# A nanobody against a bacterial short-chain dehydrogenase

The starting design was a 119-residue nanobody that sat against a bacterial short-chain dehydrogenase using all three of its CDR loops. The structures and changes in binding described here were predicted by computation, and none was measured.

Target sequence: MINARAEYNFSGARVLVTGGSNGIGYGIASAFAAAGAQVTITGTREASQEYDNDLSAFTYQSLKVEDRSAIQSLADNLEGLDILINNAGASLPGGQDEWNPEVFDQALRINLTSTFDLASACKPHLTRSELPGGASIIGIASMTSFFGHEMVPGYGAAKAGLVQLSKTLGISWAQHGIRANAIAAGMIDTRMTSVMKDIPEMNDPIMNRTPMKRWGTPEDIASAALFLSSQHASYITGQTLIVDGGYSVFG

Starting nanobody: ELQLVESGGGLVQAGGSLTVSCAASGDLSRIIRMGWSRQAPGKERELVAEIDVLGKTEYADTVKGRFTISRDNAKNTLYLQMNSLKPEDTAMYYCAATQFYGFVALEHWGQGTQVTVSG

Computed backbone of the complex, before any changes:
Amino acid sequence: MINARAEYNFSGARVLVTGGSNGIGYGIASAFAAAGAQVTITGTREASQEYDNDLSAFTYQSLKVEDRSAIQSLADNLEGLDILINNAGASLPGGQDEWNPEVFDQALRINLTSTFDLASACKPHLTRSELPGGASIIGIASMTSFFGHEMVPGYGAAKAGLVQLSKTLGISWAQHGIRANAIAAGMIDTRMTSVMKDIPEMNDPIMNRTPMKRWGTPEDIASAALFLSSQHASYITGQTLIVDGGYSVFG
Amino acid sequence: ELQLVESGGGLVQAGGSLTVSCAASGDLSRIIRMGWSRQAPGKERELVAEIDVLGKTEYADTVKGRFTISRDNAKNTLYLQMNSLKPEDTAMYYCAATQFYGFVALEHWGQGTQVTVSG
């Protein structure tokens, strides 16, 4: 038997995952909780019981990330924070056309401005963190950080901006013991997307562009988040780790 | 270019039944899921039922056993059969569809149809 298992211990670490009730965010939150962290997640619903996933391992906070005062209130109510995962996001907010300038602005607010607001509001906690290897901020980026998509000028601009913001936070906040990185996710198998695997017309174009010839999982993303937040990444800041099965390097 | 138009709402007595419909037109490609959500006065919009492109359904706990979602692919129409209606089911009912393009989920909404349950 050949093993390559990594085991992480985040006992005592305090983690905030925005948009942690499903999909990639749930996978990240679950992985930190399984590693012993105290995990707070956010979602837009009033109560955690409104979600299909079992959220009992987490503290749940209702948050609409476009609300700057709500972000500040959430941060003020935290006793401390070591790891911030900026995962909340939405394309086509309200189902509206992002070519409308007001919708474009809303897409930027939800997907980019909110991540800056959360980082800024949480900075006092992150500065006081004693996490070995430094406090950690991770932004969840997208293939649209790197590739244009005609339907989402705002979402794409925001996700490209998140990659750049991670560089600036990494430079500017190193003096505060805070590392800031991004994870750019490829095609990830979630409850929303799982049906596509069974439909050749949807699945085959994705597989043709993905050298590893499989969908990624929330666990593939979560493993990168654990690594980047661990002391083994103590010299990594301002970087984007692309977890996409080779999608972005195949032309 | 995907358009969703709801119909069939109205006033019904508690314990009664009603079917709402959603006609889909325009670009129907890449739809992975359709569903119904509702918004009562002063409340957040909540998911009621959804059906994926392969026919798998999910329901909110508050409507399980009373509501049935279905899709007629020949007519490109989504239905919600609502039985044993209660006053708390009173809401604007919205049809939604999710299209998936590359790495982006595109959520489309109809204008809504009002369901009012009296009694």
């Amino acid at each position: 038997m050949i093993n390559a298992r990594a085991e992480y211990n985040f006992s005592g670490a305090r983690v905030l995952v925005t948009g942690g009730s499903n999909g990639i965010g749930y996978g990240i939150a679950s992985a930190f909780a399984a590693a012993g962290a105290q995990v707070t997640i956010t979602g837009t619903r009033e109560a955690s019981q409104e979600y299909d996933n079992d959220l009992s391992a987490f503290t749940y906070q209702s948050l609409k990330v476009e609300d700057r005062s709500a972000i500040q209130s959430l941060a003020d109510n935290l006793e401390g924070l070591d790891i911030l995962i900026n995962n909340a996001g939405a394309s086509l907010p309200g189902g509206q056309d992002e070519w409308n300038p007001e919708v474009f602005d809303q897409a930027l607010r939800i997907n980019l401005t909110s991540t800056f607001d959360l980082a800024s509001a949480c900075k006092p906690h992150l500065t006081r963190s004693e996490l070995p290897g430094g406090a950690s901020i991770i932004g969840i980026a997208s293939m649209t950080s790197f590739f244009g998509h005609e339907m989402v000028p705002g979402y794409g601009a925001a996700k490209a901006g998140l990659v750049q913001l991670s560089k600036t936070l990494g430079i500017s906040w190193a003096q505060h013991g805070i590392r800031a990185n991004a994870i750019a996710a490829g095609m990830i198998d979630t409850r929303m997307t799982s049906v596509m695997k069974d439909i050749p017309e949807m699945n085959d174009p994705i597989m043709n562009r993905t050298p590893m010839k499989r969908w990624g999982t929330p666990e593939d993303i979560a493993s990168a988040a654990l690594f980047l937040s661990s002391q083994h990444a103590s010299y990594i800041t301002g970087q984007t780790l692309i977890v996409d099965g080779g999608y972005s390097v195949f032309g | 270019e995907l358009q969703l138009v709801e119909s069939g709402g109205g006033l019904v007595q508690a314990g009664g039944s009603l079917t709402v419909s959603c006609a889909a037109s325009g670009d129907l490609s890449r739809i992975i899921r359709m569903g119904w959500s509702r918004q009562a006065p002063g409340k957040e919009r909540e998911l009621v039922a959804e059906i994926d492109v392969l026919g798998k359904t999910e329901y909110a706990d508050t409507v399980k056993g009373r509501f049935t979602i279905s899709r007629d692919n020949a007519k490109n129409t989504l239905y919600l059969q609502m039985n044993s209606l209660k006053p708390e089911d009173t809401a604007m009912y919205y049809c939604a569809a999710t299209q998936f393009y590359g790495f982006v989920a595109l959520e489309h909404w109809g204008q809504g149809t009002q369901v009012t349950v009296s009694g």

Numbering runs sequentially along each chain rather than following an antibody scheme, and every replacement was in the binder.

In CDR1 and CDR2, binder Ile32, Val53 and Leu54 covered a largely helical, hydrophobic patch that included target Met192, Val195, Met196, Ile199 and Met202. Binder Glu50 and Glu58 formed salt bridges with target Arg191, while framework Glu44 paired with target Lys64. CDR3 spread across target Leu92, Met143, His149, Met187 and their neighbours.

## CDR1 and CDR2 around target Arg191

Round 1 combined R33D and D52I, and the result was a large predicted loss. Binder Arg33 had rested on target Met192 and hydrogen-bonded to the backbone there and at Arg191, while binder Asp52 lay against target Val195. The variant could not be placed reliably, so its contacts are unknown. Aspartate cannot donate hydrogen bonds as arginine does, but either replacement could have been responsible.

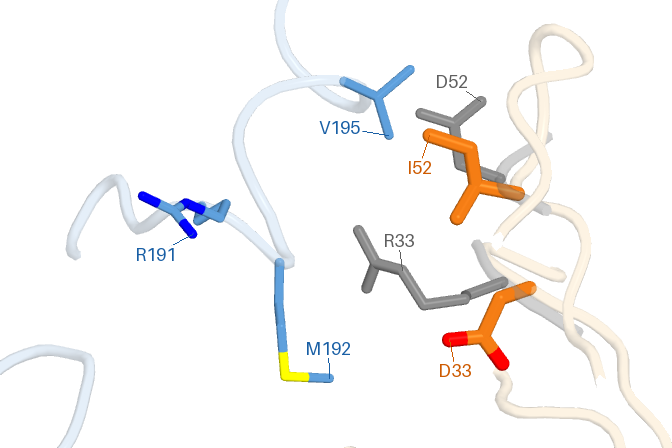
R33D and D52I, with old side chains in gray, new ones in orange, and target Arg191, Met192 and Val195 in blue. Here and below, any dashes link polar atoms that lie close in one sampled model; some don't hold up in repeat predictions, and the text doesn't count them.

In round 2, D52W with E58W left predicted binding about level. Binder Trp52 reached target Met192 as well as Val195, whereas binder Trp58 gave up the salt bridge to target Arg191 and found no steady partner. Binder Arg33 also lost its hydrogen bonds to the target backbone. Extra packing may have offset the missing polar contacts. The starting sequence remained the working design.

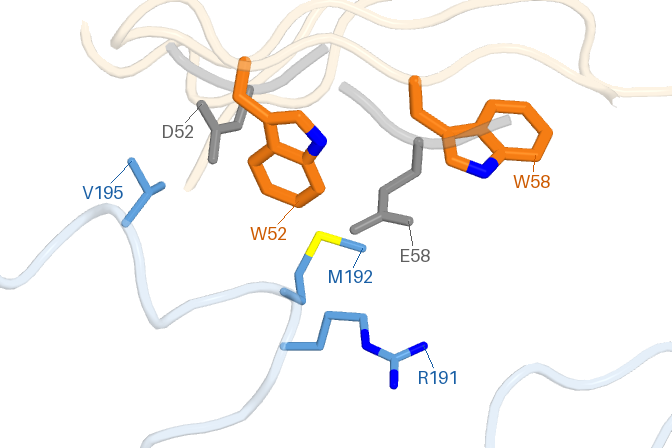
D52W and E58W beside target Arg191, Met192 and Val195.

## The CDR3 pocket and the methionine patch

Round 3 made the single replacement F103Y and produced a predicted gain. Binder Phe103 had sat among target Met143, Gly186, Met187 and Tyr247. Tyrosine retained those neighbours apart from Gly186, added target Thr144, Phe147 and His149, and hydrogen-bonded to the backbone of target Gly148. A ring tipped with a hydroxyl plausibly suits a hydrophobic pocket with exposed backbone at its edge. New packing elsewhere, including binder Phe100 against target Ile206, may also have helped. F103Y entered the working design.

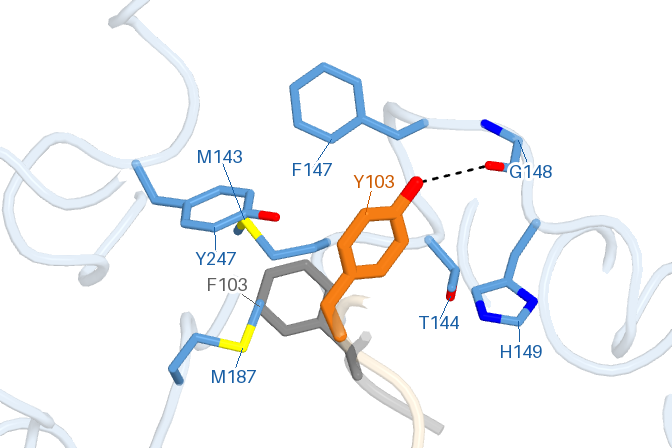
F103Y among target Met143, Thr144, Phe147, Gly148, His149, Met187 and Tyr247.

Round 4 tried I32R, Y103I and E107T, which brought a large predicted loss and were dropped. Of the tyrosine's pocket contacts, binder Ile103 kept only target Met187. Binder Arg32 left target Met196 and carried a charge toward hydrophobic Val195, Ile199 and Met202, while binder position 107 remained peripheral. The nanobody shifted, breaking its salt bridge to target Lys64. An underfilled pocket and a poorly placed charge are both reasonable explanations.

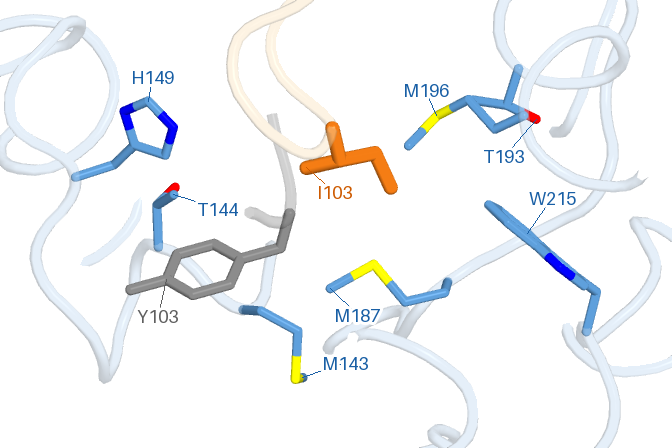
Y103I with target Met143, Thr144, His149, Met187, Thr193, Met196 and Trp215.

I32L alone, in round 5, made no appreciable difference to predicted binding. Like isoleucine, leucine lay against target Met196 and Met202, and it also reached Val195. Elsewhere, binder Tyr101 picked up a hydrogen bond to target Glu150. The patch seemed to accept either aliphatic shape, and the working design kept Ile32.

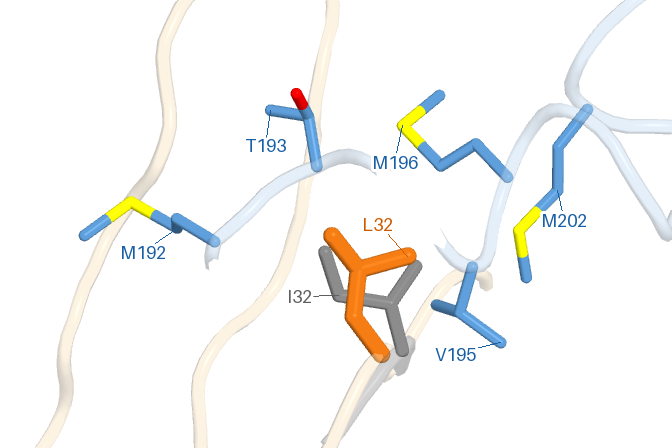
I32L against target Met192, Thr193, Val195, Met196 and Met202.

Round 6 paired R30H with Y101L for a predicted gain, and both were carried forward. Binder Arg30 had only grazed target Met202, whereas histidine settled against it. Binder Leu101 preserved the hydrogen bond from its own backbone to target His149 but lost the tyrosine's packing on His149 and Met151. Closer contact with target Met202 might explain the gain, although neither replacement was tested alone.

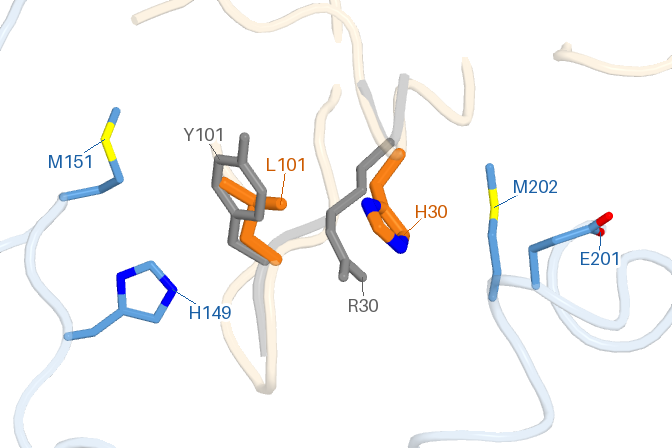
R30H and Y101L with target His149, Met151, Glu201 and Met202.

In round 7, H30I, V53F and L106V together caused a large predicted loss and were discarded. Previously, binder His30 had contacted target Met202, binder Val53 had met target Val195 and Ile199, and binder Leu106 had bridged target Leu92 and Met151. No dependable binding arrangement emerged for the variant. Crowding by the larger phenylalanine and the shorter reach of valine are therefore only possibilities.

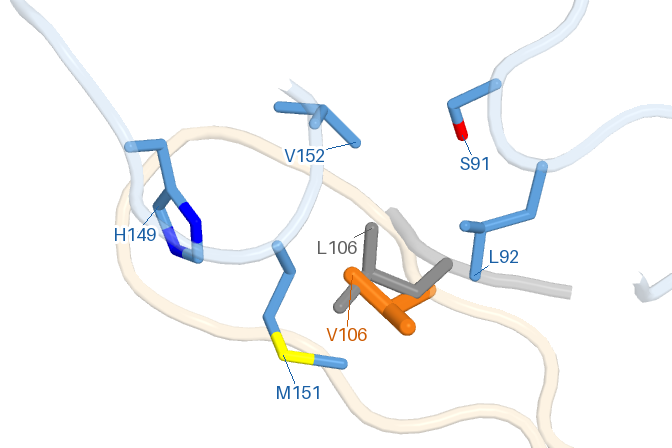
L106V near target Ser91, Leu92, His149, Met151 and Val152.

Round 8 introduced I32F and D52L, giving a large predicted loss that left the working design as it was. Binder Phe32 exchanged target Met192 for Val195 while retaining Met196 and Met202, and binder Leu52 made fuller contact with target Val195. Meanwhile, binder Thr98 lost target Met192, and binder Phe100 lost target Thr193. Added bulk may have disturbed CDR3, but these modest contact changes do not readily explain so large an effect.

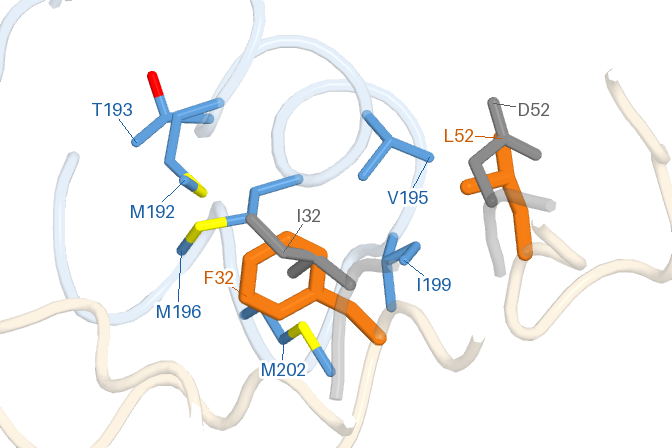
I32F and D52L beside target Met192, Thr193, Val195, Met196, Ile199 and Met202.

## CDR3 along the target's His149 loop

Round 9 brought D52N, G102R and A105L, yielding a predicted gain. Binder Gly102 had made little contact, but arginine lay along target His149 and formed a salt bridge with Glu150. Binder Leu105 kept its backbone hydrogen bond to target Ser91 and added packing on Met192. Binder Asn52, like the aspartate before it, only brushed target Val195.

Charge pairing and fuller hydrophobic contact probably outweighed the hydrogen bonds lost elsewhere, including those from binder Arg33, though the credit cannot be divided. All three replacements joined the working design.

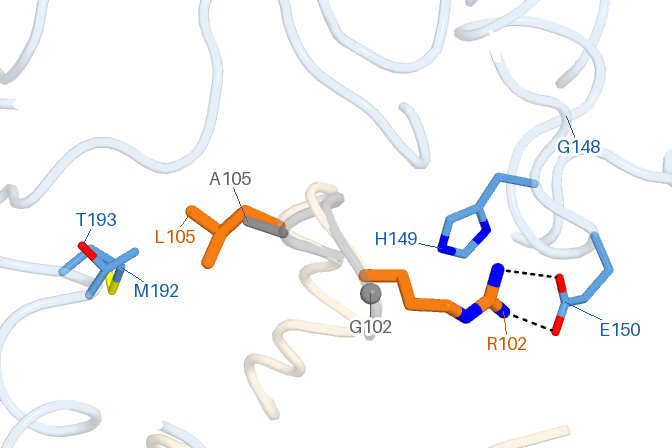
G102R and A105L with target Gly148, His149, Glu150, Met192 and Thr193.

Round 10 tested the reversion Y103F, and predicted binding was essentially unchanged. Phenylalanine held all of the tyrosine's packing and lost only the hydrogen bond to target Gly148. This suggests that the seating of the ring mattered more than its hydroxyl, at least in this background, since the starting phenylalanine had reached less of the pocket. The working design retained Tyr103.

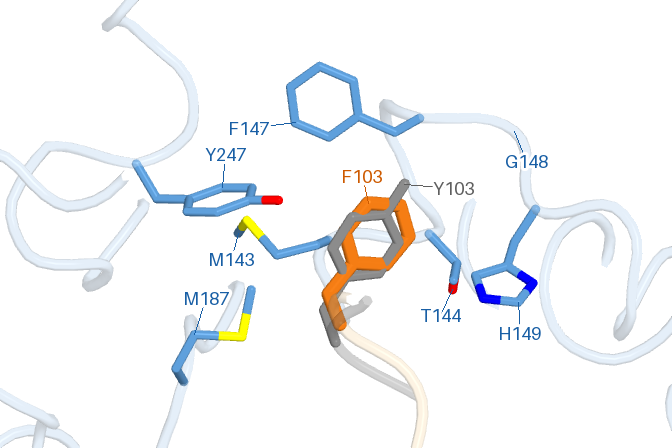
Y103F among target Met143, Thr144, Phe147, Gly148, His149, Met187 and Tyr247.

With L54P, R102Y and L105W, round 11 ended in a large predicted loss, and none was kept. The variant's position on the target was too uncertain to interpret. Binder Leu54 had covered target Val195 and Ile199, and proline may have distorted its loop. Tyrosine could not reproduce the salt bridge to target Glu150, and tryptophan may have been too large for the space beside target Met192.

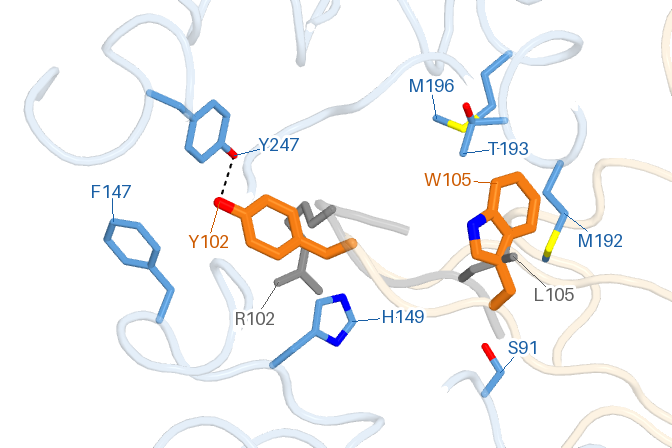
R102Y and L105W near target Ser91, Phe147, His149, Met192, Thr193, Met196 and Tyr247.

Round 12 combined R102Q, Y103R and L106I, which were set aside after a large predicted loss. Again there was no trustworthy model of the complex. Glutamine removed the charge that had paired with target Glu150, arginine replaced the ring in a mostly hydrophobic pocket, and isoleucine altered the branching next to target Leu92 and Met151. The pocket is a reasonable suspect given round 4, but both rounds changed several positions.

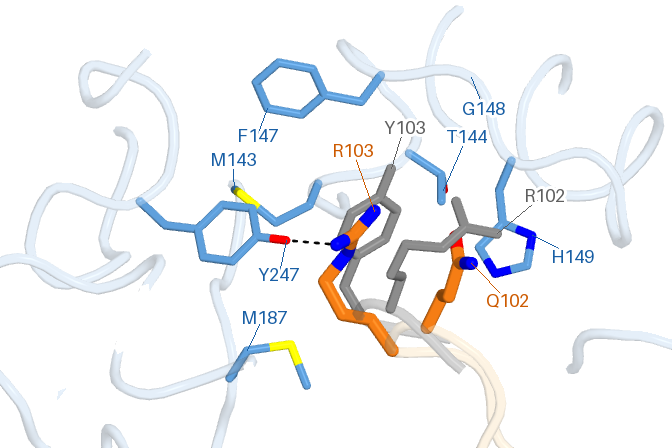
R102Q and Y103R with target Met143, Thr144, Phe147, Gly148, His149, Met187 and Tyr247.

## CDR1 and the neighbouring stretch of CDR3

In round 13, I31V and F100V proved roughly neutral for predicted binding and were not adopted. Binder position 31 skimmed target Met202 with either side chain. Binder Phe100 had contacted target Met187, Thr193, Met196 and Ile206, whereas valine reached only Met196. Binder His30 gained packing on target Met202, while binder Tyr103 lost target Met187. The contacts do not explain why shedding so much packing cost so little.

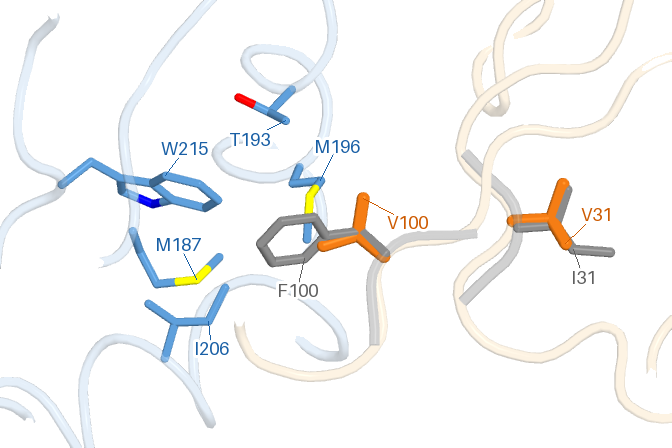
F100V and I31V with target Met187, Thr193, Met196, Ile206 and Trp215.

Round 14 restored three starting residues through H30R, N52D and L101Y, with neither a clear predicted gain nor a loss. Binder Tyr101 lay across target His149, Glu150 and Met151 and hydrogen-bonded to Glu150. Binder Asp52 rested on target Val195, and binder position 30 made only glancing contact with target Met202 before and after. The three earlier replacements thus seemed dispensable as a group once binder Arg102, Tyr103 and Leu105 were present. The working design stayed unchanged.

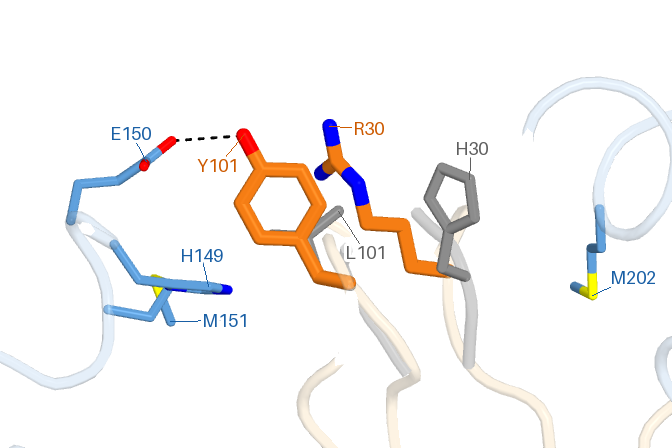
H30R and L101Y beside target His149, Glu150, Met151 and Met202.

## The whole interface

The best design was the one from round 9, carrying R30H, D52N, Y101L, G102R, F103Y and A105L. It showed a large predicted gain over the start, with a confidently modelled interface.

Final nanobody: ELQLVESGGGLVQAGGSLTVSCAASGDLSHIIRMGWSRQAPGKERELVAEINVLGKTEYADTVKGRFTISRDNAKNTLYLQMNSLKPEDTAMYYCAATQFLRYVLLEHWGQGTQVTVSG

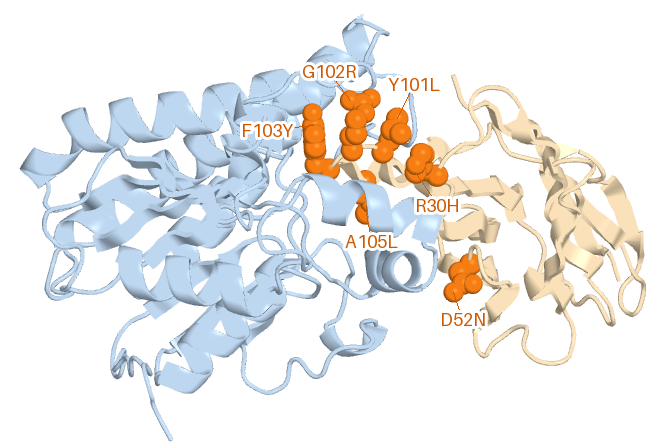
The final complex, with the target in pale blue, the binder in pale orange and side chains that differ from the start as orange spheres.

The predictions favor an aromatic ring at binder position 103, filling the pocket around target Met143, Phe147, Met187 and Tyr247. Tyrosine gave the only predicted gain traced to a single replacement, although phenylalanine later did about as well. They also favor a combination that included binder Arg102 facing target Glu150 and binder Leu105 against target Met192. Medium-sized aliphatic side chains at binder positions 32, 53, 54 and 106 appear to suit the surrounding hydrophobic surface, while positions 30, 31, 100 and 101 allowed some variation.

The changes to avoid come from combined replacements, so each is only a suspect. Large predicted losses accompanied removing the ring at binder position 103, removing the positive charge at 102, reversing the charge at 33, placing arginine at 32 or proline at 54, and introducing bulky aromatics at 32, 53 or 105.